Designing a nanobody against CusF

A histidine on a strand of the copper binding protein CusF meets side chains from three parts of the starting nanobody: CDR1, CDR3 and the framework. All structures and binding effects here are inferred by computation, not observed.

Target: MKKILPAILLAIATAGASQPAFAHGATQPKHGGIVSMSGETLFELVNAPTGIQLFVVDDDEPVVATAMTAKLSLDAGGKTQNIMLKPAAGNRFDGPVLKLKPGAKLGVLVIDKTSQAHLGTTFIIK

Starting binder: QVQLVESGGGLVQAGGSLRLSCAASGSISSFILTGWYRQAPGKQRELVAAIFNTGVKIYADSVKGRFTLSRDNAKNTVYLQMNSLKPEDTAVYYCNVYRYSDYWGQGTQVTVSS

This is the structural model for those sequences.
Amino acid sequence: MKKILPAILLAIATAGASQPAFAHGATQPKHGGIVSMSGETLFELVNAPTGIQLFVVDDDEPVVATAMTAKLSLDAGGKTQNIMLKPAAGNRFDGPVLKLKPGAKLGVLVIDKTSQAHLGTTFIIK
Amino acid sequence: QVQLVESGGGLVQAGGSLRLSCAASGSISSFILTGWYRQAPGKQRELVAAIFNTGVKIYADSVKGRFTLSRDNAKNTVYLQMNSLKPEDTAVYYCNVYRYSDYWGQGTQVTVSS
């Protein structure tokens, strides 16, 4: 029987204040999108009015988008749509305007053209 | 740790067919991506075909219409059916699975003679 009580209960609830939850490991979006971590790789997906944007950071280092290929797989309502993203400035990849309904599943595949290493994740749209 | 064992390579005449198999020691349905790469002498390793856990397949342009990727989740096996083989398909073919990091097989040689 454990006699040690976890003494770390700091719940601060203040009326009229909502604070975002902090997750150690820094998964907060940099571009206002949704974030997914896959191992050491952070993916941020932004569904902008001008089109989908994907930002990729590997081991805390932004990738060079022009050195990579990037594809999205969208599975919504039992239909699958494959989308090649175009490399843009820095670590950004650009795609078309997508209607992302809640529950849609996206697969992300990024391949380094030189090493053929994979970077990938999946997203589930809320 | 994941172990991958490729089989089905060999020597074949141009226009012929081979079927490659890759057996995984773990459940292949748990990986984000499963597929085949190849490396010809003096060239970089290139994607041949891959499948997402969503079921979506990707093929290199040079093999579309000739190669077919499939998987059998019950057997933890992915297959590459290679038809209408050409000498430029000669390479070592590697099985790959990805979840957070890449796992590679040892490779199987495919040689297409004219």

Numbering runs sequentially along each chain, without an antibody scheme. The histidine is target H118, met by binder L33, Y37, Y98 and D102. Every mutation below is made in the binder, on the best version so far, called the working design.

Problem: I58 in CDR2 rests against target K71. Does I58->L improve recognition of CusF?

Solution: Yes, predicted recognition improves, and the mutation is kept. Leucine retains K71 and adds target S73, N82 and L109. Branching farther from the backbone probably lets it fit this patch better.

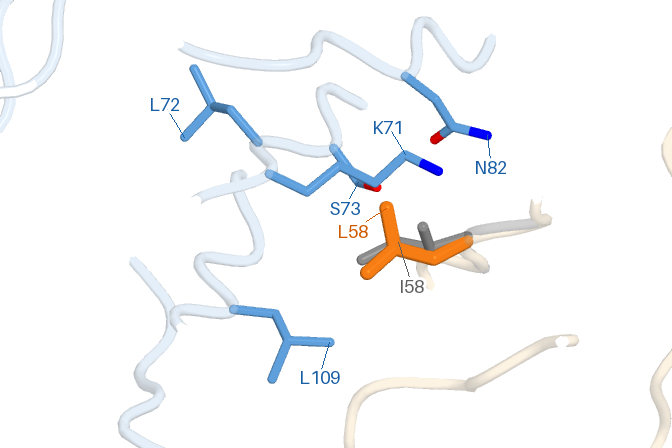
I58->L near target K71, S73, N82 and L109, with the old side chain overlaid in gray, the new one orange and the target blue. Each close-up shows one of several predicted models, with close polar atoms joined by dashes; the discussion ignores those that don't recur across predictions.

Problem: T54 in CDR2, initially hydrogen bonded to target S73, now lies against target T122. Which way does binding move with T54->I?

Solution: Upward, by prediction, and I54 carries forward. It touches target K105 as well as T122, so trading a hydroxyl for more hydrocarbon may suit the nonpolar stem of that lysine.

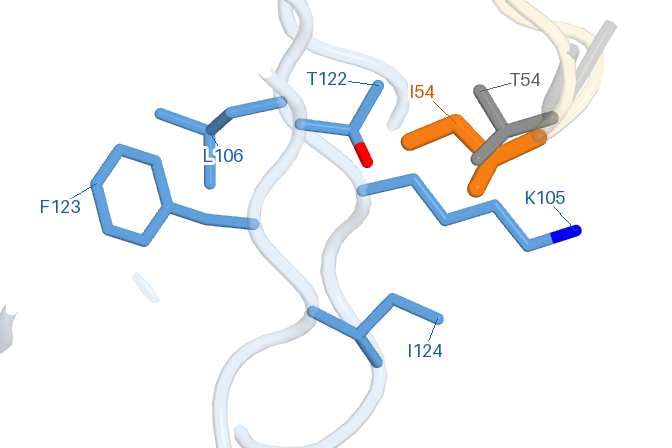
T54->I near target K105, T122 and I124.

Problem: In CDR2, F52 contacts target G107, V108 and T122, and V56 contacts target S73, D75 and K105. Y98 in CDR3 lies along target H118, L119 and G120. Up, down or flat: how do F52->T, V56->Q and Y98->N together affect binding?

Solution: Far down in the prediction, so the working design stands. No reliable pose emerges. Losing two aromatic rings is a plausible cause, but this mutant cannot separate the mutations.

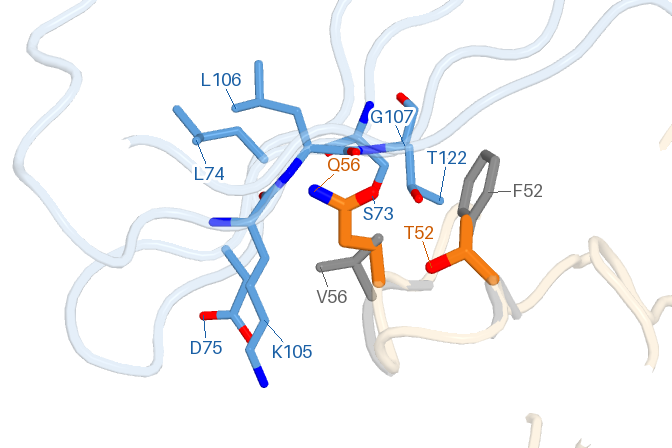
F52->T and V56->Q on the earlier pose, near target S73, K105 and G107.

Problem: Besides packing along that stretch, binder Y98 hydrogen bonds to the backbone of target G120. Does Y98->G make the nanobody bind better?

Solution: No, it is predicted to bind worse, and Y98 stays. Glycine makes no lasting target contact, presumably because it has no side chain to cover the strand.

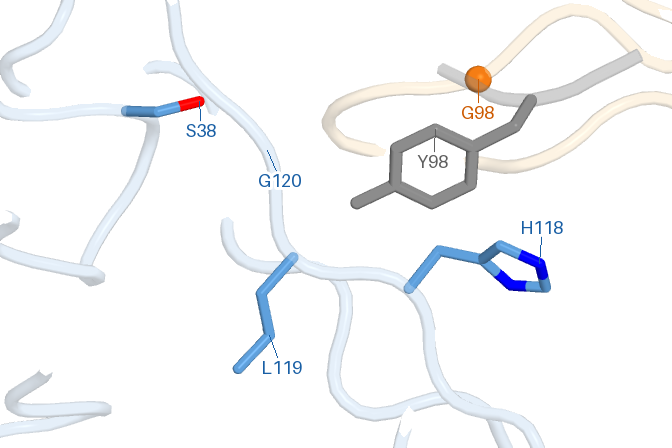
Y98->G near target H118, L119 and G120.

Problem: N53 in CDR2 only grazes target T122. Does N53->L leave CusF more firmly bound?

Solution: No, less firmly in the model, and N53 stays. Leucine finds no steady partner. So small a contact change hardly explains the result; asparagine may help shape the loop.

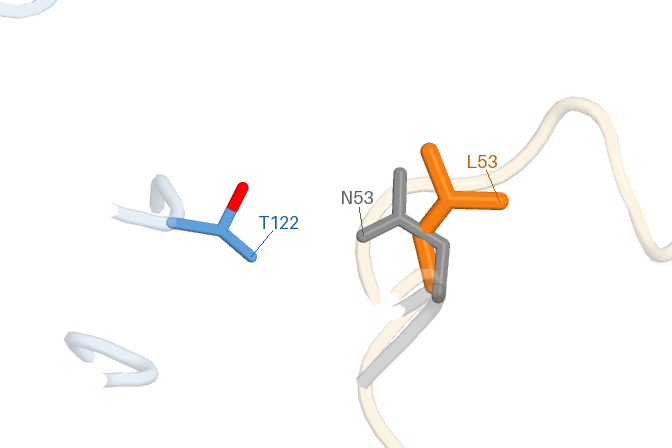
N53->L near target T122.

Problem: Binder V56 sits against target S73, D75 and K105. Does V56->T improve recognition?

Solution: Yes, computed recognition improves, and T56 joins the working design. It keeps those neighbors and hydrogen bonds to S73, while the backbones of binder K57 and Y59 gain hydrogen bonds to target N82. A hydroxyl on a valine-sized side chain seems suited to this polar patch.

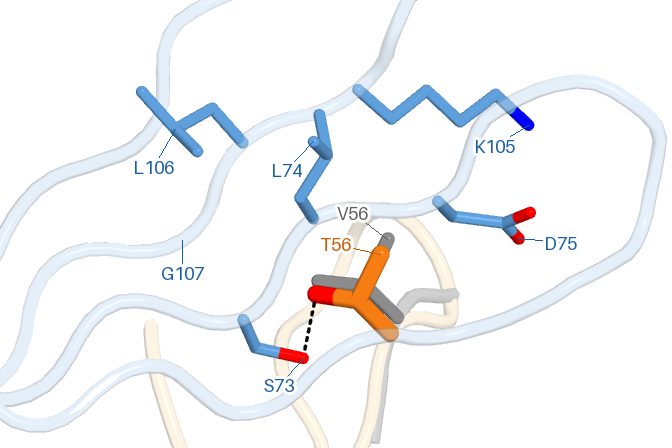
V56->T near target S73, D75 and K105.

Problem: Binder F52 touches target S73, G107, V108 and T122, Y59 in CDR2 has its backbone bond to target N82, and Y100 in CDR3 meets target S38 and G39. Which way does binding move with F52->I, Y59->F and Y100->F?

Solution: Sharply downward, by prediction, and the mutant is dropped. It cannot be placed with confidence. Loss of the ring at 52 is a suspect, though either tyrosine hydroxyl could matter too.

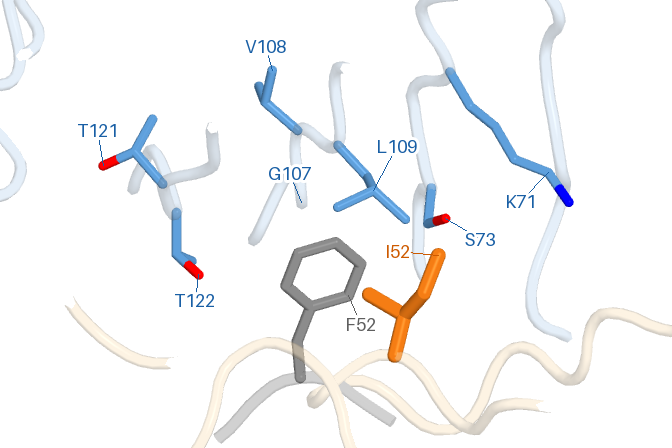
F52->I near target S73, G107, V108 and T122.

Problem: Binder L58 spans target K71, S73, N82 and L109. Up, down or flat: what does L58->V do to binding?

Solution: Modelled binding goes far down, so L58 remains. Valine merely brushes S73 and N82. Binder T56 also loses packing against target S73 and K105, and binder Y59 loses its bond to N82. Valine appears too short, and shares the early branching of the original isoleucine.

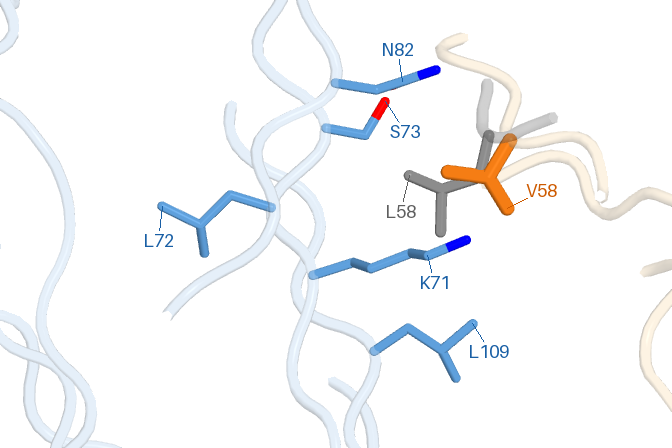
L58->V near target K71, S73, N82 and L109.

Problem: D102 in CDR3 presses against target H118 and hydrogen bonds to its side chain and backbone. Does D102->L make the nanobody bind better?

Solution: No, predicted binding stays about the same, and D102 is retained. Leucine touches H118 without those bonds, and binder W104 loses contact with it. Nonpolar packing may offset the losses.

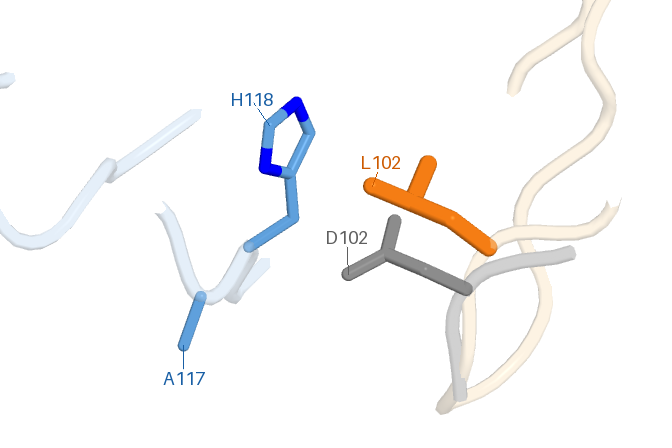
D102->L near target A117 and H118.

Problem: Binder I54 now contacts target K105, L106 and T122. Is CusF held more firmly after I54->V?

Solution: No, about as firmly in the model, so the working design is unchanged. Valine trades L106 for target I124. Binder T56 gains a bond to the target S73 backbone but leaves D75 and K105, and binder K57 loses its bond to target N82. Either branched hydrocarbon seems adequate here.

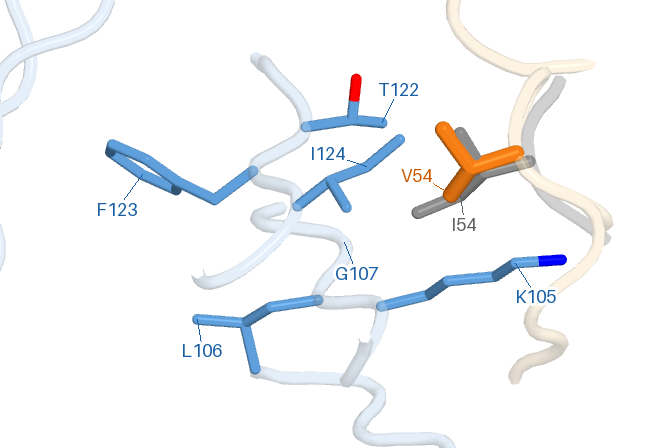
I54->V near target K105, L106, T122 and I124.

Problem: Binder F52 covers target S73, G107, V108 and T122. Does F52->E improve recognition?

Solution: No, predicted recognition worsens greatly, and F52 stays. No dependable pose is found. Target G107, lacking a side chain, probably leaves a flat surface that suits a ring and offers a buried charge little compensation.

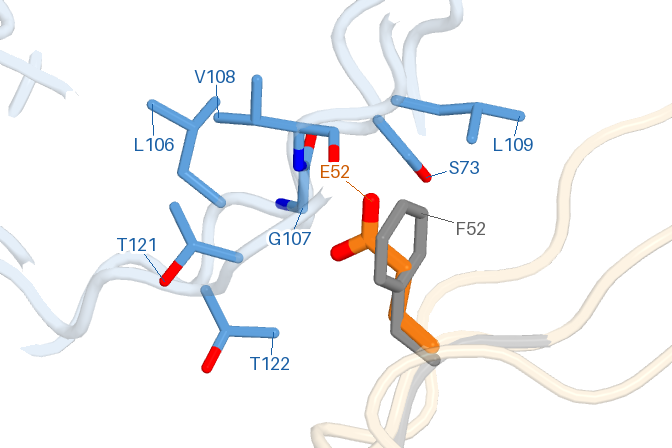
F52->E on the earlier pose, near target G107, V108 and T122.

Problem: L33 in CDR1 now touches only target L109. Binder I54 meets target K105, L106 and T122, and binder Y98 lies along target H118 to G120. Which way does binding move with L33->W, I54->V and Y98->F?

Solution: Upward, as computed, and this mutant becomes the working design. W33 covers target L109, H118, L119 and G120, while V54 meets target K105, T122 and I124. F98 keeps the tyrosine's packing without its bond to G120. Hydrogen bonds from binder Q44 to target K113, and from binder K57 and Y59 to target N82, also disappear. Since I54->V alone is neutral, the broad tryptophan ring is a plausible source of the gain, but no mutant isolates it.

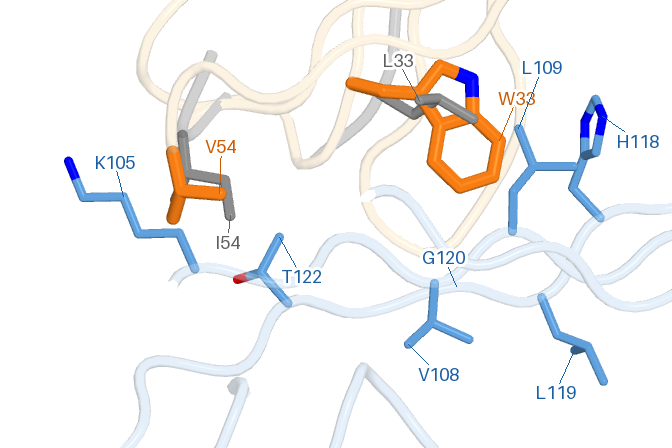
L33->W and I54->V near target K105, L109, H118 and T122.

Problem: Binder F98 lies over target H118, L119 and G120. Up, down or flat: how does F98->L affect binding?

Solution: Far down, by prediction, and F98 is kept. Leucine reaches only G120, and binder Y100 loses target S38. Being hydrophobic is apparently not enough without the ring's breadth.

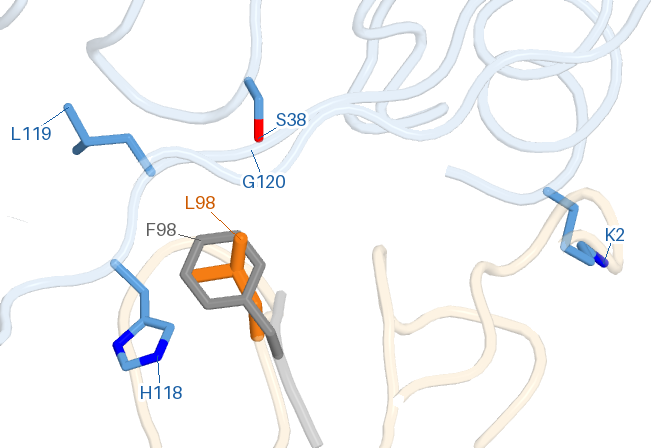
F98->L near target S38, H118, L119 and G120.

Problem: With binder F98 on the same three target residues, does F98->V make the nanobody bind better?

Solution: No, it is expected to bind far worse, and the mutant is set aside. It has no trustworthy pose. Valine probably cannot span the strand, consistent with the glycine and leucine results.

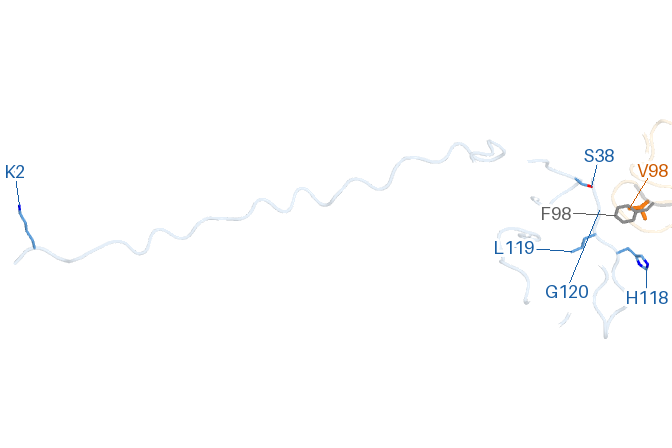
F98->V near target H118, L119 and G120.

Problem: Binder D102 still touches and hydrogen bonds to target H118. Does D102->V leave CusF more firmly bound?

Solution: No, less firmly in the prediction, so D102 stays. Valine touches H118 without the bond, and binder W33 loses target G120, although binder K57 regains its bond to target N82. Valine may compensate less well than the longer leucine, but the two are tested in different working designs.

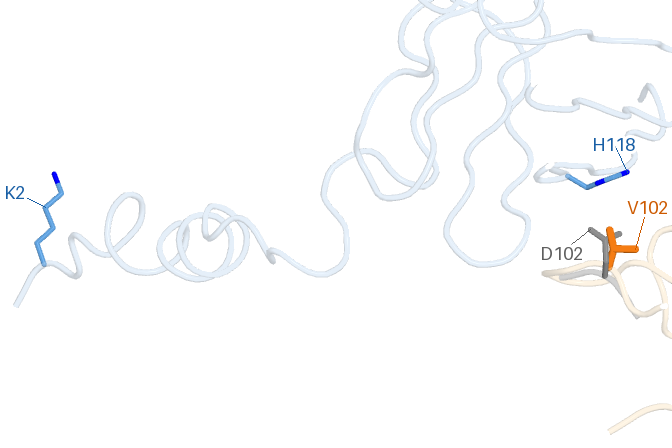
D102->V near target K2 and H118.

Problem: I32 in CDR1 rests on target G120 and T121, S101 in CDR3 has no lasting target contact, and binder D102 bonds to target H118. Do I32->K, S101->R and D102->N improve recognition?

Solution: No, modelled recognition is far worse, and none is kept. The pose becomes uncertain. Adding two positive charges and removing a negative one may disturb the interface, as may losing isoleucine's packing, but the effects cannot be separated.

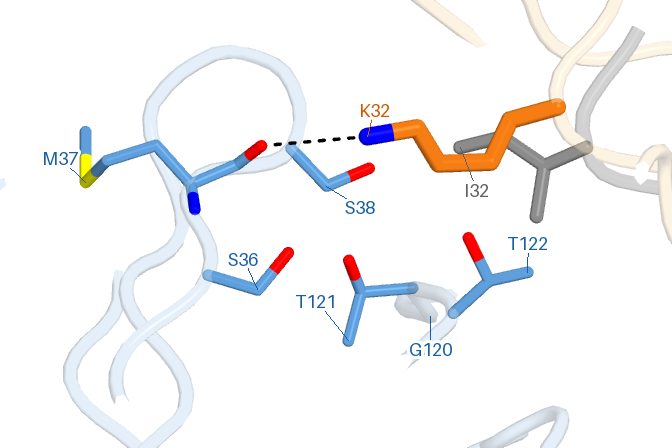
I32->K near target S38, G120 and T121.

The best design overall carries L33->W, T54->V, V56->T, I58->L and Y98->F. Its interface is confidently modelled, and it is predicted to bind far better than the starting nanobody.

Final binder: QVQLVESGGGLVQAGGSLRLSCAASGSISSFIWTGWYRQAPGKQRELVAAIFNVGTKLYADSVKGRFTLSRDNAKNTVYLQMNSLKPEDTAVYYCNVFRYSDYWGQGTQVTVSS

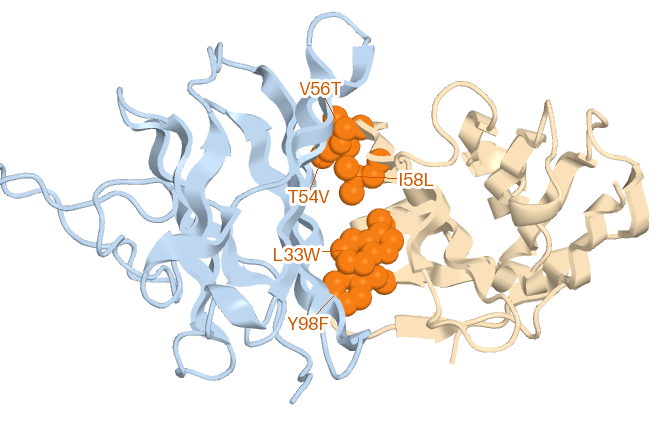
The final complex, with CusF pale blue, the binder pale orange and side chains that differ from the start as orange spheres.

Against CusF, the predictions favor aromatic rings over the target's strand glycines: binder F52 on G107, and phenylalanine or tyrosine at 98 along H118 to G120. Binder W33 covers that stretch too, though its separate benefit is untested. In CDR2 they favor leucine at 58, a small hydrogen bonding threonine at 56, and isoleucine or valine at 54. Binder Y37 and D102 hydrogen bond to target H118, although leucine is tolerated at 102 in an earlier design. The predictions argue against negative charge at 52, nonaromatic residues at 98, leucine at 53, and valine at 58 or 102.